Side-chain changes in a nanobody designed against a Eubacteriales molecular chaperone

One lysine stood apart at the binding site on this Eubacteriales molecular chaperone: it lay in a loop, while the rest of the site was helical. All structures and effects on binding described here were computed, and should be read as plausible estimates rather than measurements.

Target sequence, possibly a single domain: MEDNRAEQIEALEVLTEFNDRLVHNMEIIVKELKGERLDDTDQFLKGIVDAVNWEIQVVNGTLDTLNDGKVRVDKAGFNTAIVALSDAIAAKDDARMAVEFENVIPVFQQLGEAAKEVTK

Starting nanobody: EVQLVESGGGLVQPGGSLRLSCAASGFKLYGYNTAWYRQAPGKGRELVAGIDFEGSTNYADSVKGRFTISRDNAKNTLYLQMNSLRPEDTAVYYCAARPVLSGADGDDVHWGQGTLVTVSS

The two are predicted to dock like this:
């Protein structure tokens, strides 16, 4: 990621356009993983994973802007939540995945708020 | 402790076949996004074929129909069957595995050390 602040702001603006949808999709998949699986739940999971990874890339490239002036994203806490979810998905354990999605939802809500704040 | 070891490279004539293997230890490939990359002299590393954490495969256009990626979960091994080899397939081939989600540092990819494939008459 370039260290150009304008490019970081552009990436965060894009993130704000999609972040609420991602969080909403996480809420939906929690329900599916708790016993309401559909024929396409695994395809839905793949889409969520792709979106989460994209937002992680944005965070990795924009942390200086996100945290300018005060800590808005706790990198260690963010990474801990991501690793726990990643491990649950790798284990293919629906109940565990549901728990870890529930744990990451507020983390990604806070990320969306941070991105909105710094792009005003 | 985490390790990927490639094998199966060598010298082969155009039109020939090779099968590459990548044995993983210290983690289970089944839960990872796994792929073969290659790097020819003086060029960047390029994706050849991948299998994602759900088992879906993808291929570079240059190898479609000639190469087949597979993963044997019981043997914890990723394979690349390479048929109809061409001189432009000459490269060092690398096995890669990355977690379903990258960490915040963005640097979670496990790489093997590579195995050389030379396609030459």
């Amino acid at each position: 990621m370039e260290d150009n602040r304008a490019e970081q702001i552009e990436a965060l603006e894009v993130l704000t356009e999609f972040n609420d949808r991602l969080v909403h999709n996480m809420e939906i998949i929690v329900k599916e993983l708790k016993g309401e699986r559909l024929d396409d739940t695994d395809q839905f999971l793949k889409g969520i994973v792709d979106a989460v990874n994209w937002e992680i890339q944005v965070v990795n490239g924009t942390l200086d802007t996100l945290n300018d002036g005060k800590v808005r994203v706790d990198k260690a806490g963010f990474n801990t939540a991501i690793v726990a979810l990643s491990d649950a998905i790798a284990a293919k354990d629906d109940a565990r995945m549901a728990v870890e999605f529930e744990n990451v939802i507020p983390v990604f809500q806070q990320l969306g708020e941070a991105a909105k704040e710094v792009t005003k | 402790e985490v390790q990927l070891v490639e094998s199966g490279g060598g010298l082969v004539q155009p039109g020939g076949s090779l099968r590459l293997s990548c044995a993983a230890s210290g983690f289970k490939l089944y839960g990872y996004n796994t792929a073969w990359y290659r790097q020819a002299p003086g060029k960047g590393r390029e994706l050849v074929a991948g299998i994602d954490f759900e088992g879906s495969t993808n291929y570079a256009d240059s190898v479609k129909g000639r190469f087949t990626i597979s993963r044997d979960n019981a043997k914890n091994t990723l394979y690349l069957q390479m048929n109809s080899l061409r001189p432009e397939d000459t490269a060092v081939y690398y096995c890669a595995a990355r977690p379903v989600l990258s960490g915040a540092d963005g640097d979670d990819v496990h790489w093997g050390q590579g195995t050389l494939v030379t396609v030459s008459s």

Numbering ran sequentially along each chain, not by an antibody scheme. Initially, the binder's CDR3 loop ran across the target helices from V100 to D105, with F53 of CDR2 alongside and Y30 of CDR1 against the target's loop lysine, K92. Each mutant was made from and compared with the reference, the best design up to that point. All changes were in the binder.

1. G to S at position 31 with V to A at position 100 was predicted to impair binding severely. The glycine had only grazed target A90, whereas the valine had rested on V49, I89 and A90. Lost hydrophobic contact was a plausible cause, but the changes were not separated and the mutant could not be placed reliably.

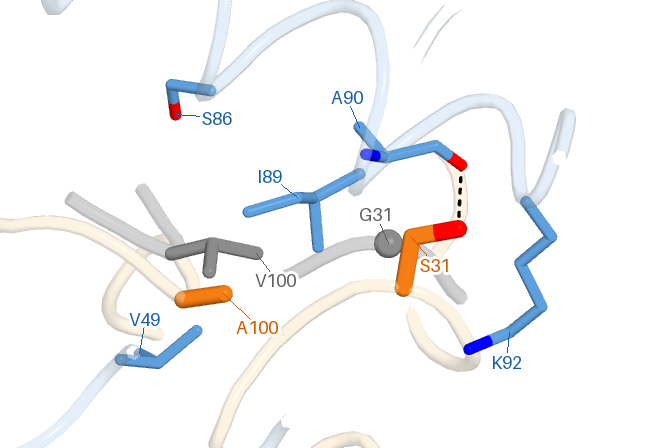
V to A at position 100 and G to S at position 31 near target V49, I89 and A90, with old side chains gray, new ones orange and target residues blue. Each close-up shows one of several predicted models, with close polar atoms joined by dashes; the discussion ignores those that don't recur across predictions.

2. With Y to S at position 30 and L to V at position 101, computed binding went down. The tyrosine had leaned on target K92, and the leucine had sat among V49, V52, I82, L85 and S86. Both replacements had less reach, although no dependable binding geometry emerged to show what was lost.

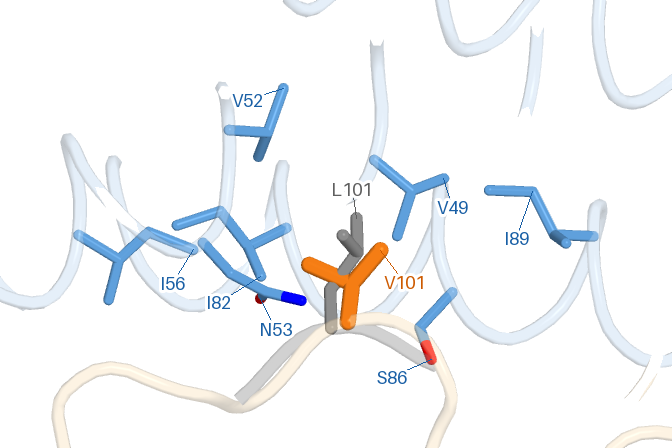
L to V at position 101, among target V49, V52, I82 and S86.

3. E to D at position 54 with A to F at position 104 was predicted to improve binding, and this mutant became the reference. The shorter acid left the like-charged target D42 for K46, which also gained a salt bridge with binder D52. The phenylalanine spread over target I56, V59, N60, K75, F78 and N79, where alanine had packed against F78 alone, though a backbone hydrogen bond to N60 disappeared. Reduced repulsion, fuller packing or both may have helped.

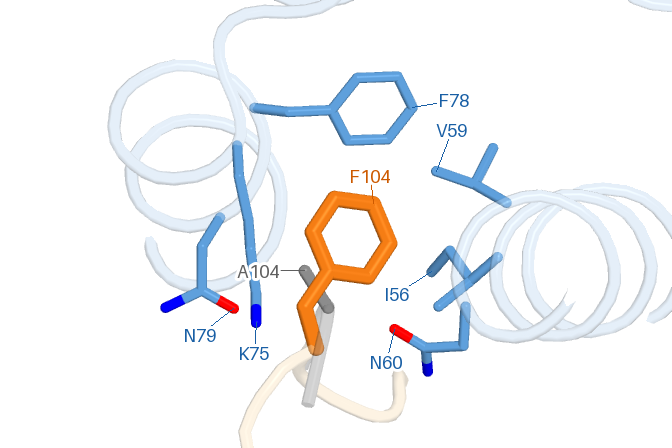
A to F at position 104, beside target I56, V59, F78 and N79.

4. L to G at position 101 sent computed binding sharply down, leaving no trustworthy placement. Glycine offered no side chain to the hydrophobic patch of target V49, V52, I82 and L85, which suggested that the leucine had served as an anchor.

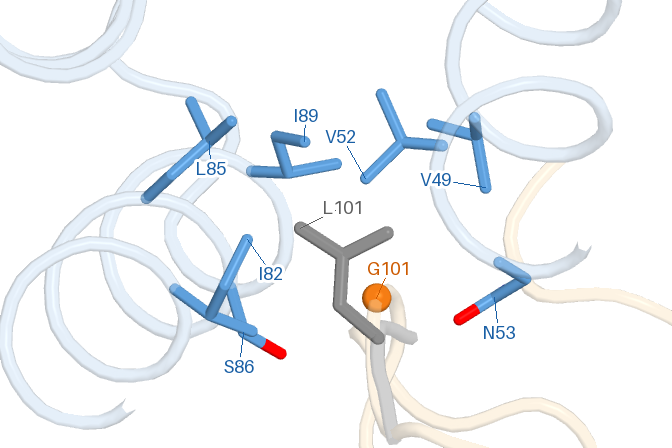
L to G at position 101, overlaid on the reference pose near target V49, V52, I82 and L85.

5. After G to L at position 31 and F to P at position 53, the modelled interface deteriorated. The leucine reached target A90 and A91, but proline met only A90, where phenylalanine had covered L45, K46, V49 and I89. Binder D52 and D54 also lost target K46, and binder Y30 lost K92, losses that apparently outweighed the new contacts.

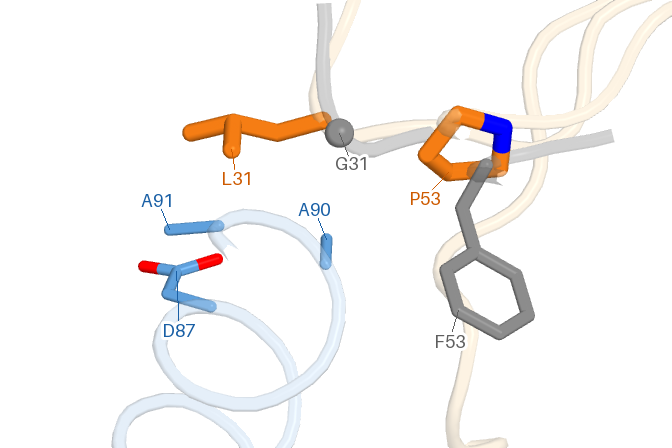
F to P at position 53 and G to L at position 31, overlaid in the mutant's pose near target D87, A90 and A91.

6. L to T at position 101 was predicted to impair binding greatly, and the binder's position became uncertain. Threonine, short, branched near the backbone and polar, was probably a poor substitute among the target's aliphatic V49, V52, I82 and L85.

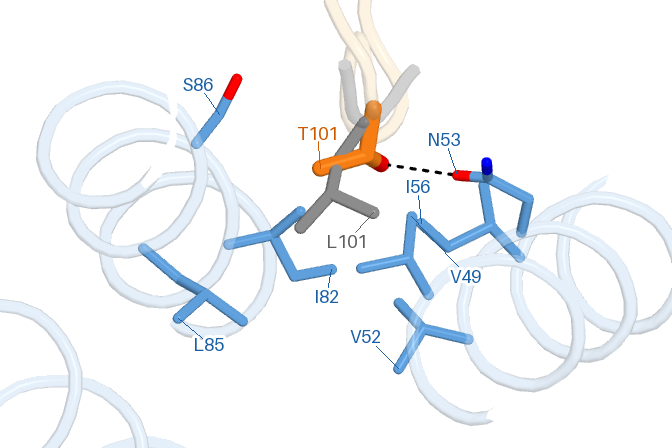
L to T at position 101, among target V49, V52, I82 and L85.

7. With D to Y at position 54 and S to T at position 102, computed binding went far down. The aspartate had adjoined target K46, and the serine's backbone had hydrogen-bonded to N53. Lost charge or added bulk could have been responsible, but there was no credible complex to settle the question.

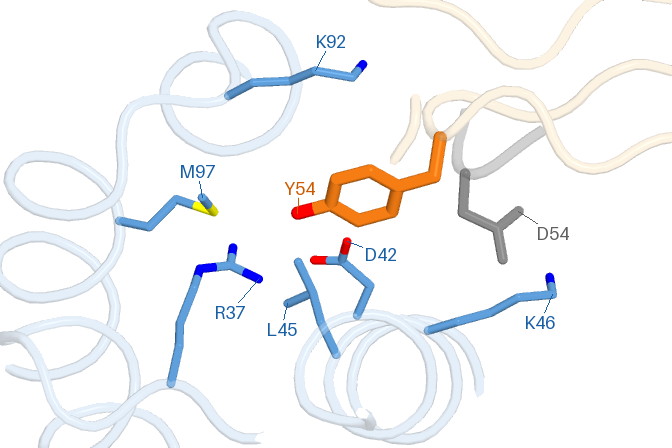
D to Y at position 54, near target D42, L45, K46 and K92.

8. F to V at position 53 with L to V at position 101 was predicted to impair binding severely. Both original side chains had touched target V49, with the ring also on I89 and the leucine on I82 and L85. Shrinking both presumably left this surface poorly covered, although the mutant's contacts could not be established.

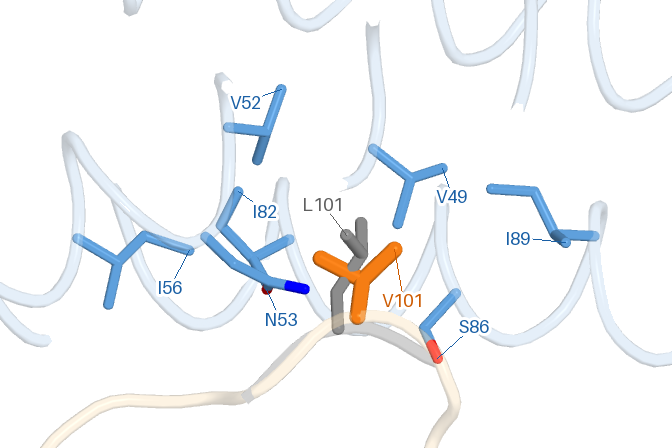
L to V at position 101, near target V49, I82 and I89.

9. Y to S at position 30 with F to T at position 104 left computed binding about level, and the reference was kept. Serine merely brushed target K92, while threonine retained only the packing on F78 and the backbone hydrogen bond to N79. The contacts did not explain why these losses were tolerated.

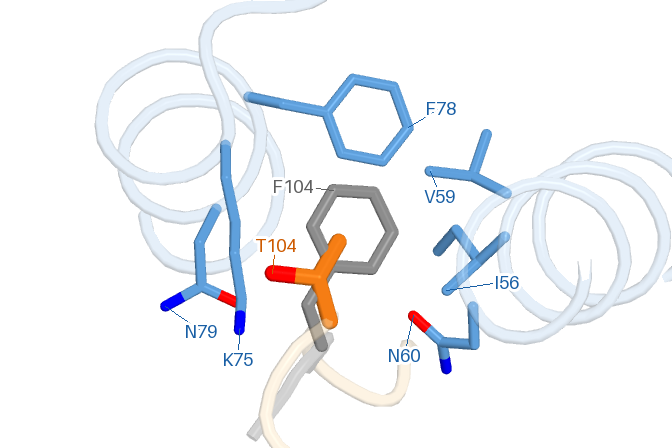
F to T at position 104, beside target I56, V59, F78 and N79.

10. With Y to H at position 32 and F to Y at position 53, the modelled interface improved, and both changes were carried forward. Neither residue at position 32 touched the target consistently. The new tyrosine kept target K46, V49 and I89 but gave up L45 and a backbone hydrogen bond to K92. Binder V100 regained target A90, while binder D52 approached the like-charged D50. These mixed shifts offered no clear explanation.

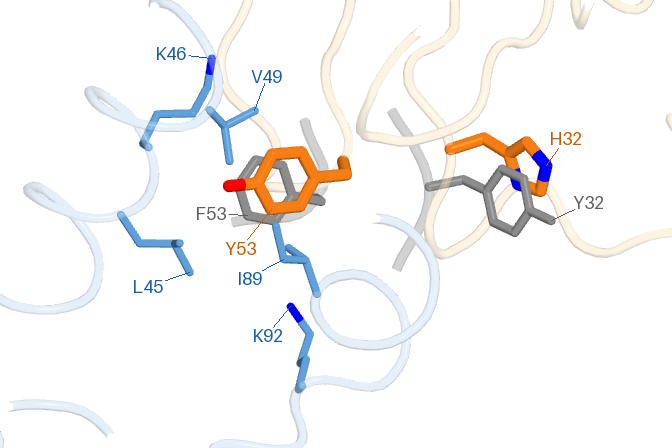
F to Y at position 53 and Y to H at position 32, with target K46, V49 and I89.

11. G to I at position 103 sent computed binding up, making this mutant the reference. The backbone hydrogen bond to target N60 survived, and the new side chain lay against N79. Nearby, binder F104 exchanged target K75 for V107, and binder D105 settled against L63 and K75. Isoleucine probably added packing and may also have steadied the loop, being less flexible than glycine.

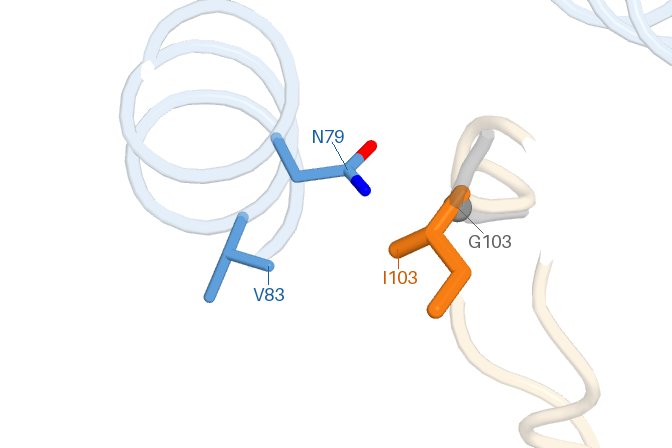
G to I at position 103, beside target N79 and V83.

12. After L to G at position 101 and F to P at position 104, the modelled interface deteriorated drastically. The leucine had occupied the patch around target V52 and L85, and the ring had reached F78, V107 and L111. With both large side chains gone, the binder adopted a different pose, its glycine skimming target G47 and A51 and its proline Q43.

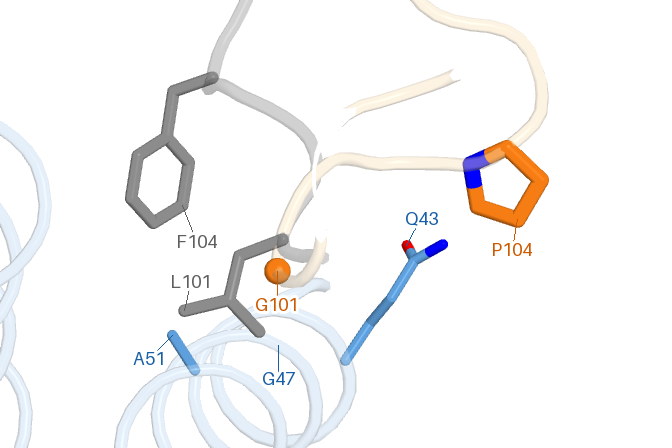
F to P at position 104 and L to G at position 101, overlaid in the mutant's pose near target Q43, G47 and A51.

13. F to T at position 104, this time alone, was predicted to impair binding. Packing against target I56, V59, F78, N79, I82, V107 and L111 gave way to glancing contact with Q57 and N60, and binder D105 lost its hold on N60 and L63. Since mutant 9 had tolerated this change, the ring's value seemed to depend on context, perhaps on the neighbouring binder I103.

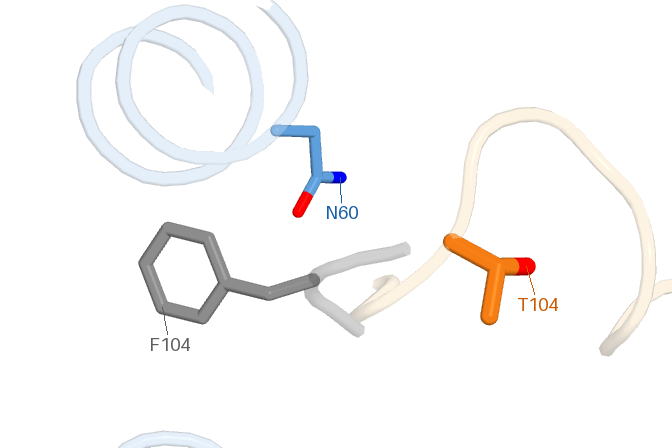
F to T at position 104, overlaid in the mutant's pose beside target N60.

14. With Y to M at position 53 and S to F at position 102, computed binding went down. Methionine kept target I89 but not K46 or V49, and binder V100 lost V49 and A90. Phenylalanine preserved the backbone hydrogen bond to target N53 and added packing on N53, I56 and Q57. Either change could have disturbed the fit.

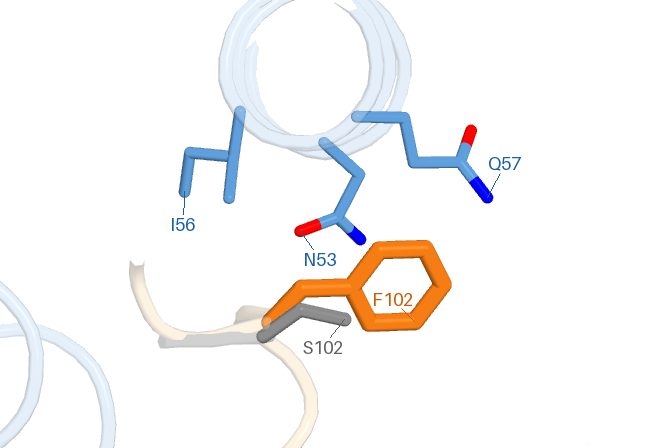
S to F at position 102, beside target N53, I56 and Q57.

15. S to Q at position 102 left computed binding essentially unchanged and was not retained. Glutamine kept the backbone hydrogen bond to target N53, added a bond to that residue's backbone and touched I56. The cost of immobilising a long polar side chain may have cancelled these gains.

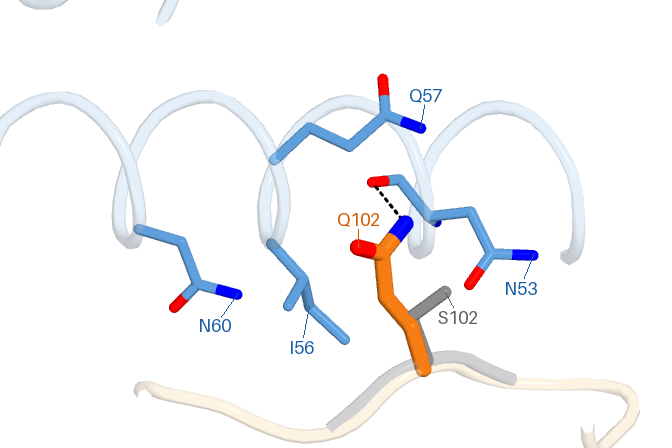
S to Q at position 102, near target N53, I56, Q57 and N60.

16. Y to D at position 53 with S to Y at position 56 was predicted to impair binding greatly. The old tyrosine had covered target K46, V49 and I89, and the serine had grazed K46, but neither replacement made lasting contact. A small, charged aspartate was probably ill suited to this largely nonpolar surface, though its effect was not isolated.

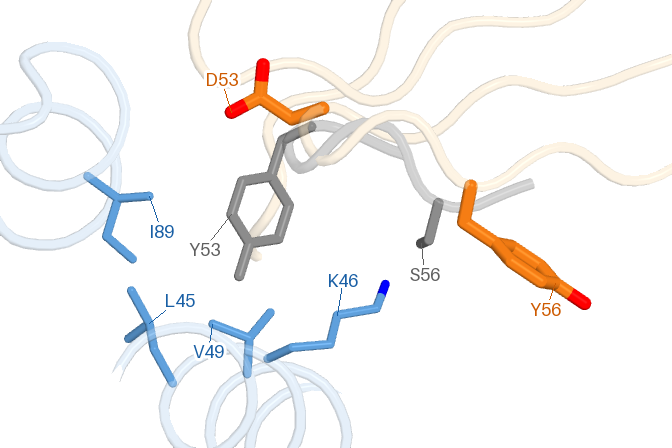
Y to D at position 53 and S to Y at position 56, with target K46, V49 and I89.

17. Y to F at position 53 left the modelled interface about as good as before, so the reference stood. Phenylalanine covered the same target K46, V49 and I89 and restored the backbone hydrogen bond to K92. The hydroxyl thus appeared dispensable, hinting that position 32 had contributed in mutant 10, although it was never changed alone.

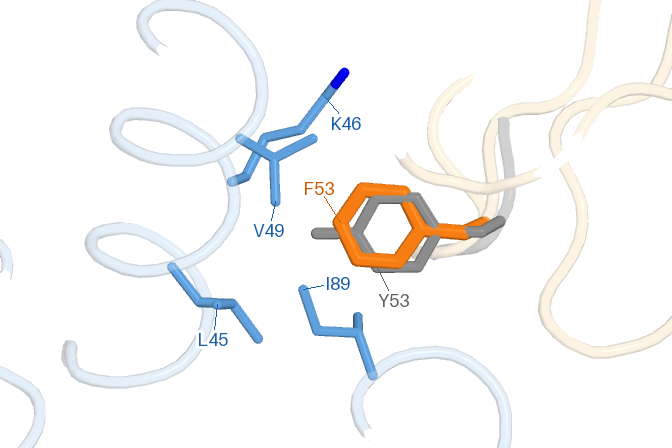
Y to F at position 53, near target L45, K46, V49 and I89.

The best design overall was mutant 11, whose predicted binding far exceeded that of the start and whose interface was modelled with confidence. It carried Y to H at position 32, F to Y at position 53, E to D at position 54, G to I at position 103 and A to F at position 104.

Final nanobody: EVQLVESGGGLVQPGGSLRLSCAASGFKLYGHNTAWYRQAPGKGRELVAGIDYDGSTNYADSVKGRFTISRDNAKNTLYLQMNSLRPEDTAVYYCAARPVLSIFDGDDVHWGQGTLVTVSS

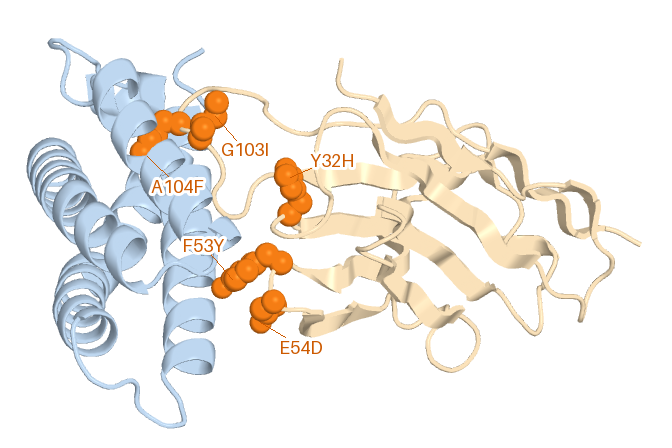
The final complex, with the target pale blue, the binder pale orange and side chains differing from the start as orange spheres.

Taken together, the predictions favored a hydrophobic CDR3 laid across the target helices. They called most clearly for leucine at binder position 101, among target V49, V52, I82 and L85, flanked by valine at 100 and isoleucine at 103. In that loop, phenylalanine at 104 was preferred to threonine for the patch around target F78. Backbone hydrogen bonds to target N53, N60, N79 and S86 accompanied this packing, and binder position 102 accepted serine or glutamine.

The favored designs also placed an aromatic ring, phenylalanine or tyrosine, at binder position 53 over target V49 and I89. They had aspartates at 52 and 54 beside target K46, and another at 105 paired with K75. The predictions argued against small or polar residues at binder position 101 and, less firmly because the evidence came from paired changes, against removing the ring at 53, shrinking the valine at 100 or placing an acid close to target D42.